Our target is a GP-PDE domain-containing protein from Planococcus.

Here is its sequence: MSEVKVYAHRGASGYALENTWEAFIKACELGVGIELDVQITKDGVVVVYHDENLKRLTGINADIDTLDYEDIKDLRVGKRWMRRIQHHQIPLAYEVFQWAKKKEIPLNVELKGSFAKNPKGPQILAAMLEGMNDVHISSFDPQLLKEMKNLMPSTEMAWIIKKNKQLAYSKGMDWVDSIHLHKRLLSKALWHELFNLDKQVRIYGILGSESLTQRLEPLMVGIITDYPDRVKRKMAPPFAG

And here is our starting minibinder: MDELEERAKHLSREELKALFAKLFAKQGPSPQDIRELIKELDGMSREEVLESFRELLRYIKKKEEEEREEQ

Structure prediction before any mutation:
Amino acid sequence: MSEVKVYAHRGASGYALENTWEAFIKACELGVGIELDVQITKDGVVVVYHDENLKRLTGINADIDTLDYEDIKDLRVGKRWMRRIQHHQIPLAYEVFQWAKKKEIPLNVELKGSFAKNPKGPQILAAMLEGMNDVHISSFDPQLLKEMKNLMPSTEMAWIIKKNKQLAYSKGMDWVDSIHLHKRLLSKALWHELFNLDKQVRIYGILGSESLTQRLEPLMVGIITDYPDRVKRKMAPPFAG
Amino acid sequence: MDELEERAKHLSREELKALFAKLFAKQGPSPQDIRELIKELDGMSREEVLESFRELLRYIKKKEEEEREEQ
């Protein structure tokens, strides 16, 4: 019987700053998996960070893939002025992966566009994930997933789609094992198409108030949420008093 | 904190920026960090400053609750 796993989106990002150790530790305390975003620096260092450009969380208008790790290792991350009192830094992906392995935390590792621009990036990441048992890889870029599947043939590859029309293209993509999609795309027609493609699904954009959390579909294998405790609570059967 | 938030609704932009910087300084940032905060606030509308002030108050409240639970 497959269970629907709950993944903390960028860590428990409803309660702590996204893609930081605080967010990951909170997710661990809540007993859920972790979804996180990885970027690669110009000199090949894999870090945990969502945007390709550093401005939103550091104030520095530069793309990570144009910088060496030395240029970013001491940057504080946070929204505007808040980064000056919270003292978060950009995590090294390898350290997060080793911690998650030790804690037996399920990981969804999302590859961002910097990996398509660095020809060594996929190989570097594959080496870091070697020996991890409960990891799946996601990306908006299905060709990047193809490259990762060649390097890691036993690892699940999840294609993140933004529009329903993209789903039909997955018929020619035998390296795509599952689909990640936002709850807004869901419809009876989409579920029917997913069933015909025999693709498992993880849903993101879930806050815990959605009827989906109480009516789980057979193809659902995960939910990705900023509020994993709320989602877990809603998915639990009613207490039979 | 509710008293501070209610008071903030009625302050001018410049008064609100001054109150913000004062509370921020108590959180332990360096003098340089305070100067940078002031530059950021100067680029904000009153409504943006008020929203950021509410975020600061929420942070302070969360930190105080965490300290009480650890004692």
């Amino acid at each position: 019987m497959s269970e629907v796993k709950v993944y903390a989106h960028r860590g428990a990002s409803g309660y702590a700053l996204e893609n930081t150790w605080e967010a990951f530790i909170k997710a661990c305390e809540l007993g859920v998996g972790i979804e996180l975003d990885v970027q690669i620096t110009k000199d090949g260092v894999v870090v945990v960070y969502h945007d390709e450009n550093l401005k939103r969380l550091t104030g520095i208008n530069a793309d990570i893939d144009t910088l060496d790790y030395e240029d970013i290792k001491d940057l504080r991350v946070g929204k505007r002025w808040m980064r000056r009192i919270q003292h978060h830094q950009i995590p090294l992906a390898y350290e997060v992966f080793q911690w998650a392995k030790k804690k037996e935390i399920p990981l969804n590792v999302e590859l961002k566009g910097s990996f398509a621009k660095n020809p060594k990036g996929p190989q570097i990441l594959a080496a870091m994930l070697e020996g991890m048992n409960d990891v799946h890889i996601s990306s908006f870029d299905p060709q990047l997933l193809k490259e990762m599947k060649n390097l890691m043939p036993s690892t699940e590859m999840a294609w993140i789609i933004k529009k329903n029309k993209q789903l039909a293209y997955s018929k020619g993509m035998d390296w795509v094992d599952s689909i990640h999609l936002h709850k807004r795309l869901l419809s009876k027609a989409l579920w029917h198409e997913l069933f015909n493609l025999d693709k498992q699904v993880r849903i993101y954009g879930i806050l815990g108030s959605e009827s989906l959390t109480q009516r789980l579909e057979p193809l659902m294998v995960g939910i990705i949420t900023d509020y994993p405790d709320r989602v877990k609570r809603k998915m639990a059967p009613p207490f039979a008093g | 904190m509710d008293e501070l938030e209610e008071r903030a609704k009625h302050l001018s932009r410049e008064e609100l920026k001054a109150l913000f910087a004062k509370l921020f300084a108590k959180q332990g940032p360096s003098p340089q960090d305070i100067r940078e905060l002031i530059k950021e606030l100067d680029g904000m509308s009153r409504e943006e400053v008020l929203e950021s002030f509410r975020e600061l108050l929420r942070y302070i409240k969360k930190k105080e609750e965490e300290e009480r639970e650890e004692q």

All the structures and binding outcomes that follow are computed, not measured.

We begin with L37D, in the binder's third helix, and this variant is predicted to bind more strongly than the starting design. The leucine rests against target W81. Aspartate keeps that contact and adds salt bridges to target R80 and R84, so a negative charge probably suits this arginine-lined spot better than a hydrocarbon. This design becomes the incumbent, the best so far, on which we build.

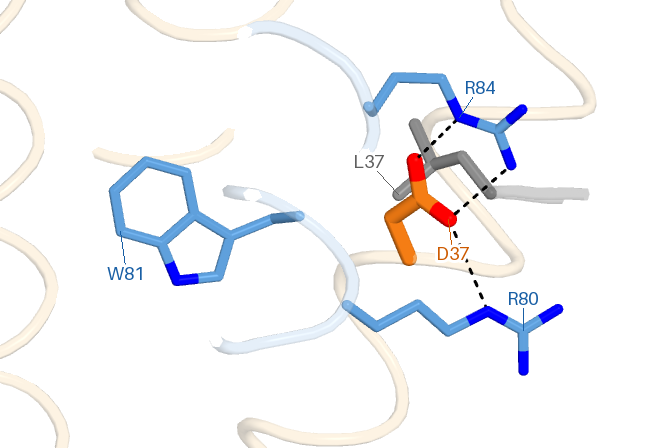
Binder L37D beside target R80, W81 and R84, with the old side chain in gray, the new one in orange and target residues in blue. In every panel, a dashed line is a polar contact in that particular model; the text counts only contacts that most of the models share.

Next comes L56I, in the fourth helix, which is predicted to weaken binding. Both side chains touch target W81, but binder E40 loses its hydrogen bond to that tryptophan's backbone. Isoleucine branches closer to the main chain, which may shift the fit. We keep leucine.

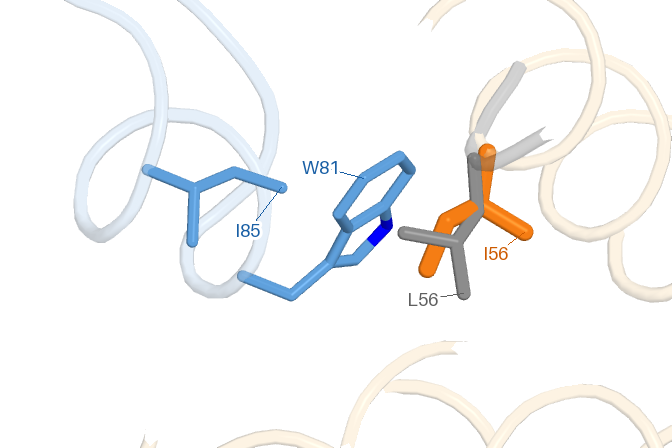
Binder L56I with target W81 and I85.

The E51Y mutant, also in the fourth helix, should bind less avidly than the incumbent. Glutamate only grazes target G14, whereas tyrosine lies against it and hydrogen-bonds to the backbone of target S13 and A16. Elsewhere, though, binder E55 and K62 lose their salt bridges to target K79 and E22, and binder P29 leaves target I85. Those losses may outweigh the gain, and the incumbent stays.

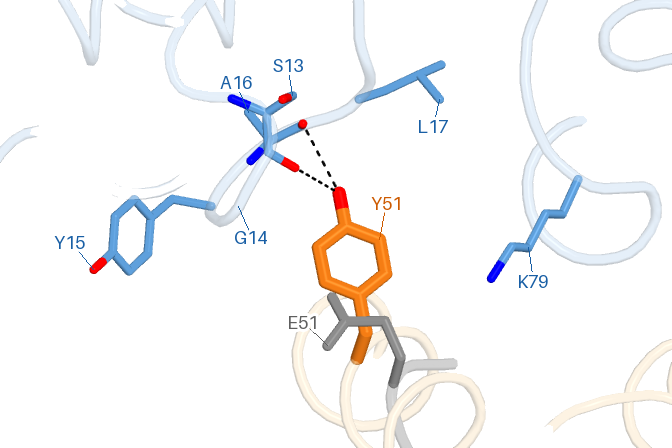
Binder E51Y with target S13 through L17 and K79.

Further along that helix we have R58M, and the predicted outcome is a decline in binding. Arginine lies against target Y15 and hydrogen-bonds to its backbone. The methionine side chain cannot donate that bond and finds no lasting contact, which likely explains the drop. Arginine stays.

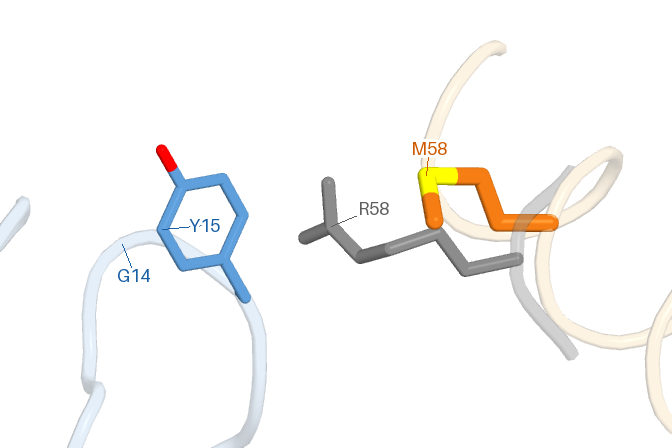
Binder R58M with target G14 and Y15.

If we make F24K, in the second helix, the incumbent is expected to remain by far the better binder. Phenylalanine sits against target W81, R84 and I85, and with lysine the binder cannot be placed reliably at all. Presumably a positive charge is a poor substitute for a ring between two hydrophobic side chains and an arginine.

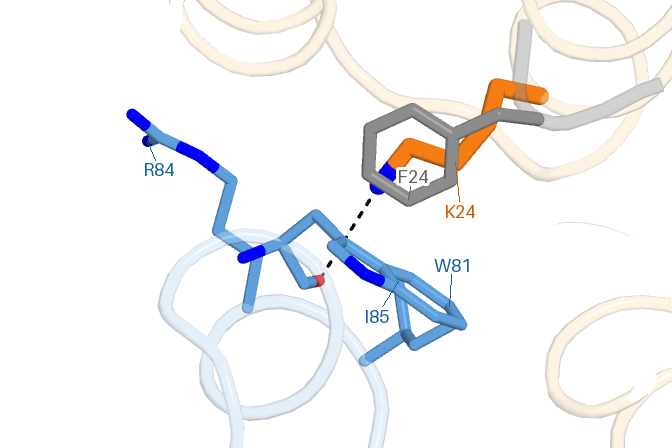
Binder F24K with target W81, R84 and I85.

E51Y/E55M, both in the fourth helix, is expected to raise affinity. The tyrosine again bonds to the backbone of target S13 and A16. Methionine gives up the glutamate's salt bridge to target K79, but keeps contact with target W81 and M82 and extends it to Y15 and A16. Since tyrosine alone was a setback, methionine makes the difference here, perhaps by filling the space between these two stretches of the target. We carry both mutations forward.

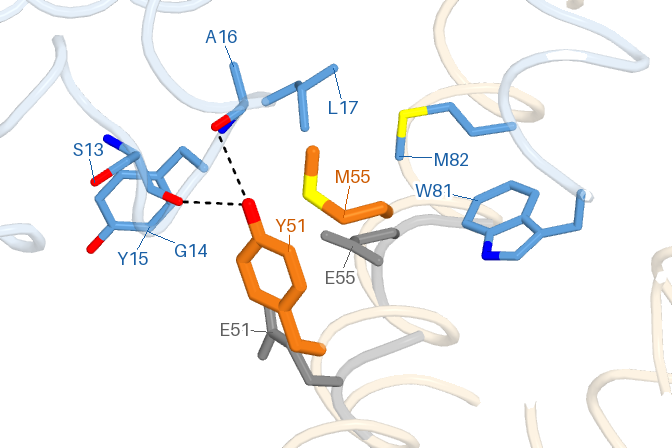
Binder E51Y/E55M with target S13 through L17, W81 and M82.

Now D37Q/M55E/Y59F, across the third and fourth helices, which as modelled seems to bind far less strongly than the incumbent. There is no trustworthy pose to inspect. The design removes the charge that pairs with target R80 and R84, undoes the methionine, and strips the hydroxyl from a ring beside target I85 and Q86. Any of these could contribute, and we keep none.

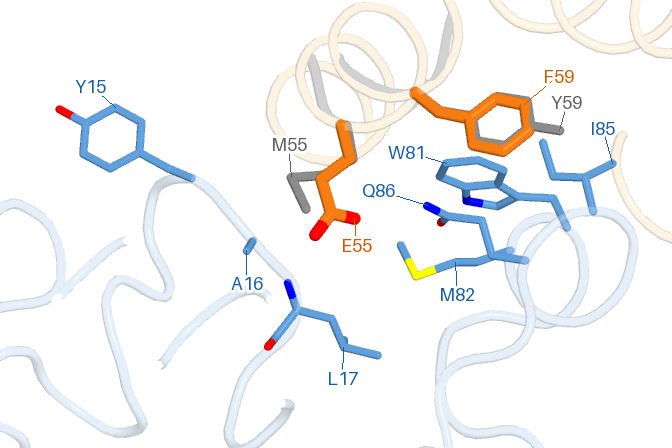
Binder M55E and Y59F laid onto the earlier design's pose, with target residues including Y15, W81, M82, I85 and Q86.

M44W/Y51H/Y59F is predicted to weaken binding sharply. In the binder's loop, tryptophan touches target K79 as methionine did, and binder F59 still meets target I85 and Q86. Histidine keeps the bond to target S13 but loses A16 and G14, possibly because it is shorter than tyrosine. With three mutations we cannot assign the blame, and the incumbent stands.

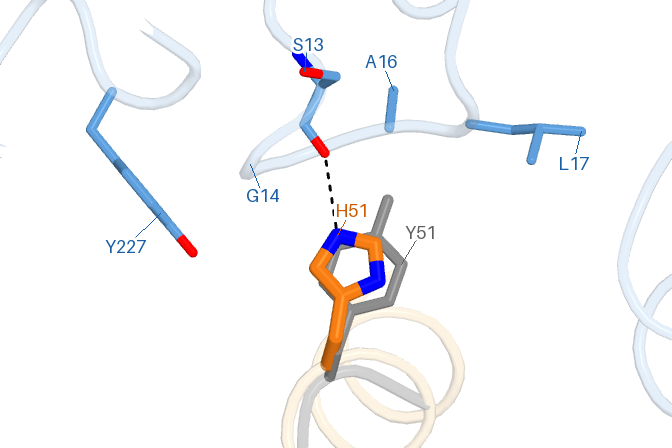
Binder Y51H with target S13, G14, A16, L17 and Y227.

The F20E/R58E mutant should bind far less avidly, according to the prediction. In the incumbent, F20 of the second helix leans on target W81, and R58 on target Y15. With two glutamates, no dependable complex emerges. Acids are plausibly poor partners for those aromatic residues, though we cannot separate the two effects. We discard both.

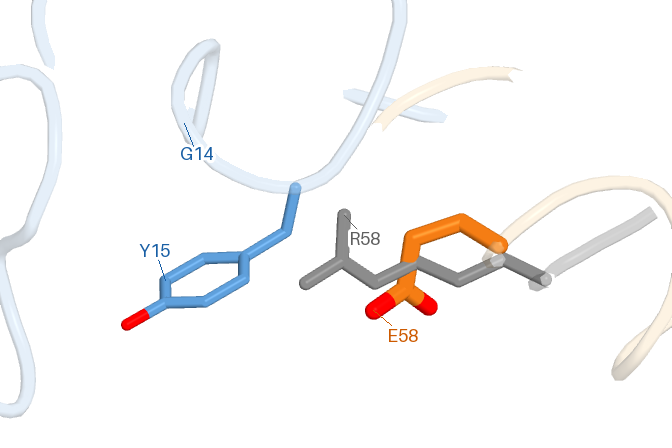
Binder R58E with target G14 and Y15.

We turn to F24L/D33H/E40A, in the second and third helices, and the computed outcome is a steep decline. Leucine holds target W81 and I85 but misses R84. Histidine replaces a salt bridge to target R84 with a hydrogen bond. Alanine gives up the glutamate's contacts with target K79 and R80, and binder D37 also loses its bridge to R80. The grip on this basic patch appears to loosen at several points, so we stay with the incumbent.

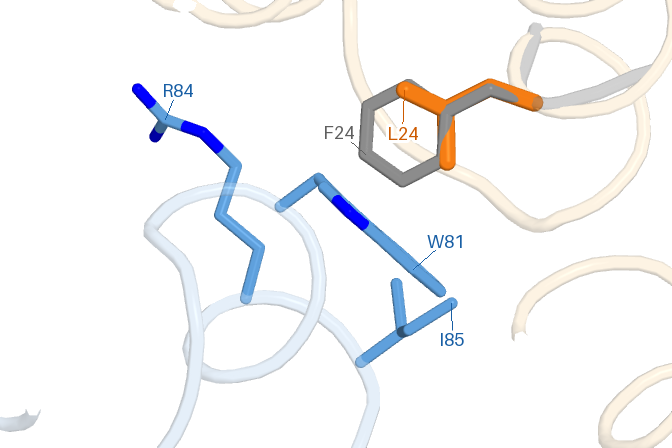
Binder F24L with target W81, R84 and I85.

If I38M goes into the third helix, the incumbent is predicted to be outperformed. Neither side chain makes a lasting contact with the target. Binder S52 gains a hydrogen bond to target W81, while binder F24 loses touch with target R84. The helices may settle differently, but the contacts don't really explain the gain. This is our new incumbent.

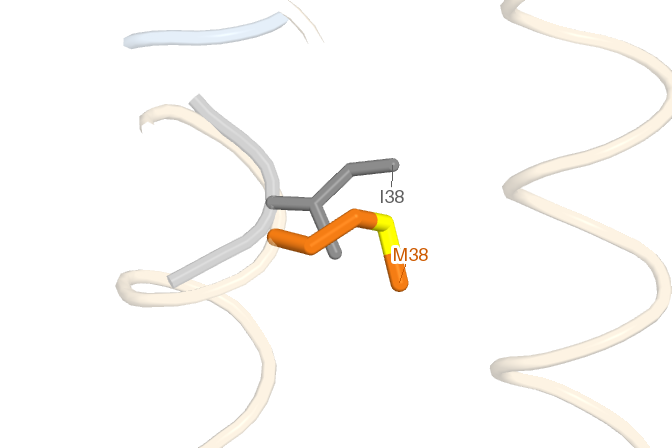
Binder I38M, with no target residue close enough to draw.

Q27M/E40I/Y59F, spread over three helices, is expected to lower affinity greatly. The variant has no reliable placement, so we reason from the incumbent. There, binder Q27 touches target I85, binder E40 hydrogen-bonds to the backbone of target R80 and W81, and binder Y59 to that of I85. Nonpolar side chains cannot make those bonds, which may be the trouble. We keep none of the three.

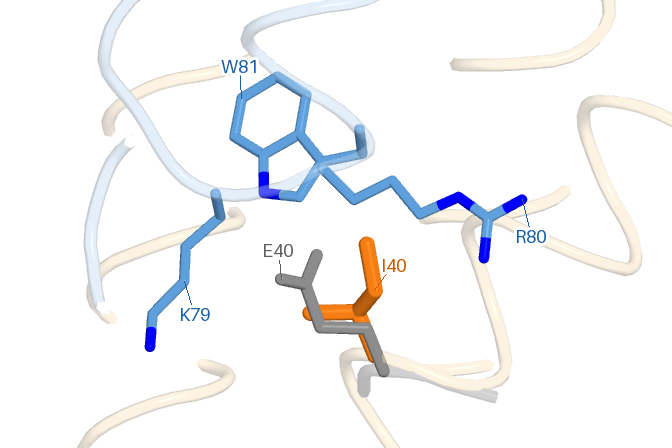
Binder E40I laid onto the earlier design's pose, with target K79, R80 and W81.

It seems from the modelling that Q27E/L56I binds far less strongly than the incumbent. Glutamate only brushes target I85, where glutamine sat against it. Isoleucine still touches target W81, and binder E40 again loses its bond to that backbone. L56I has already hurt on its own, and the looser contact at binder position 27 may add to the cost. The incumbent holds.

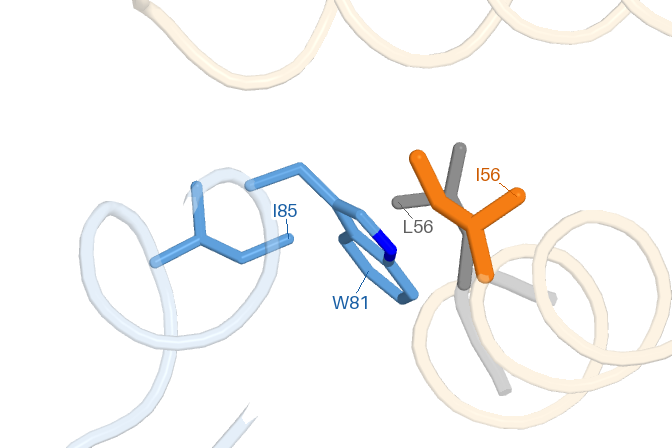
Binder L56I with target W81 and I85.

D33N, in the third helix, is predicted to leave binding about unchanged. Asparagine loses the salt bridge to target R84 but still rests against it. Charge here looks dispensable, perhaps because binder D37 already pairs with that arginine. We don't carry the mutation forward.

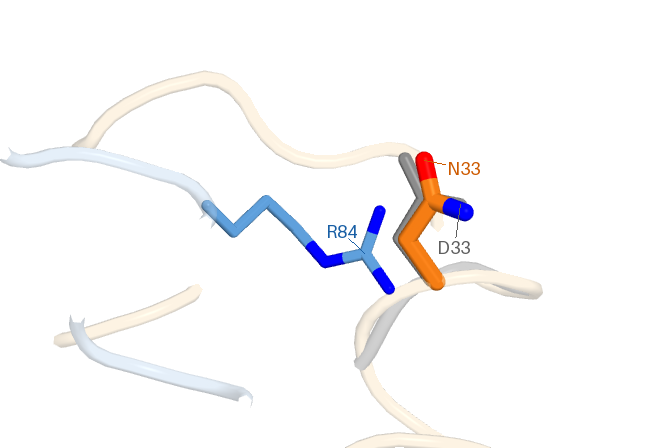
Binder D33N with target R84.

The P29V mutant, in the loop between the second and third helices, is expected to bind far less avidly. Proline touches target R84 and I85, and valine only R84. Binder F24 also loses target I85, and binder D37 packs less against the arginines, while binder D33 and E36 pick up target R80. That reshuffling suggests the rigid proline keeps both helices aligned, and we retain it.

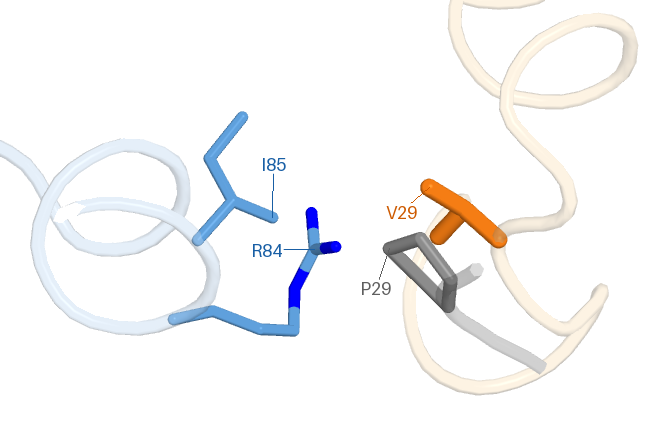
Binder P29V with target R84 and I85.

Now we make D33Q/S52Q/E66A, in the third and fourth helices, and the predicted outcome is an improvement. Binder Q33 stays against target R84 without the salt bridge. Binder Q52 hydrogen-bonds to target W81, as serine did, and now lies against target K79. Position 66 of the binder has no steady contact either way, but nearby K62 regains its bridge to target E22, while binder E40 loses its bond to target W81. The longer reach of Q52 may help, though no mutation is isolated. We keep all three.

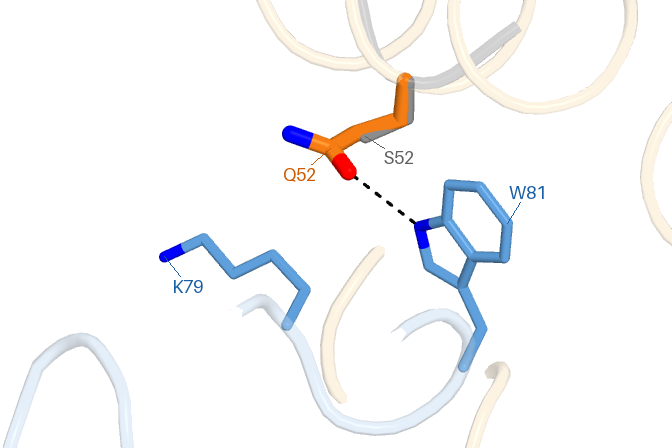
Binder S52Q with target K79 and W81.

That gives us our best design overall, D33Q/L37D/I38M/E51Y/S52Q/E55M/E66A. It has a confidently modelled interface and is predicted to bind far better than the start.

Here is its sequence: MDELEERAKHLSREELKALFAKLFAKQGPSPQQIREDMKELDGMSREEVLYQFRMLLRYIKKKEEAEREEQ

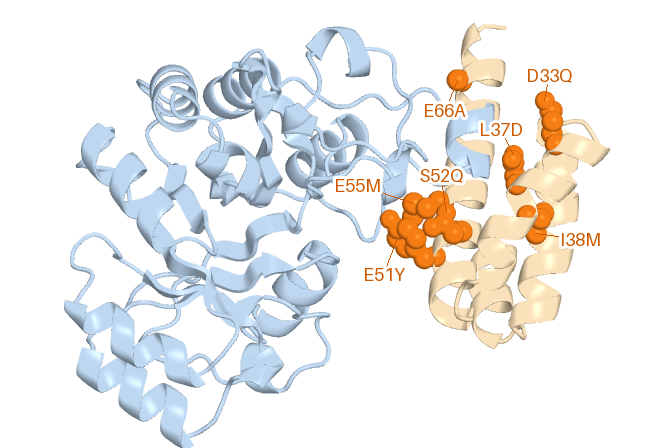
The whole final complex, with the target in pale blue, the binder in pale orange and side chains that differ from the start as orange spheres.

So what does this target want? The predictions favor a hydrophobic cradle around target W81, M82 and I85, built from binder F20, F24, M55 and L56, with proline at 29. They favor an acid at binder 37 facing target R80 and R84, while a neutral amide suffices at binder 33. The target loop from S13 to A16 is best served by arginine at binder 58 and by tyrosine at 51 accompanied by methionine at 55. Methionine at binder 38 helps for unclear reasons. Hydrogen-bonding side chains at binder 40, 52 and 59 also look favorable, although that evidence comes only from combined mutations.

The predictions argue against putting charge in place of the binder's phenylalanines, isoleucine at 56, valine at 29, or losing the arginine at 58. And treat Y59F with caution: it is never tried alone, but every design containing it is predicted to bind far worse.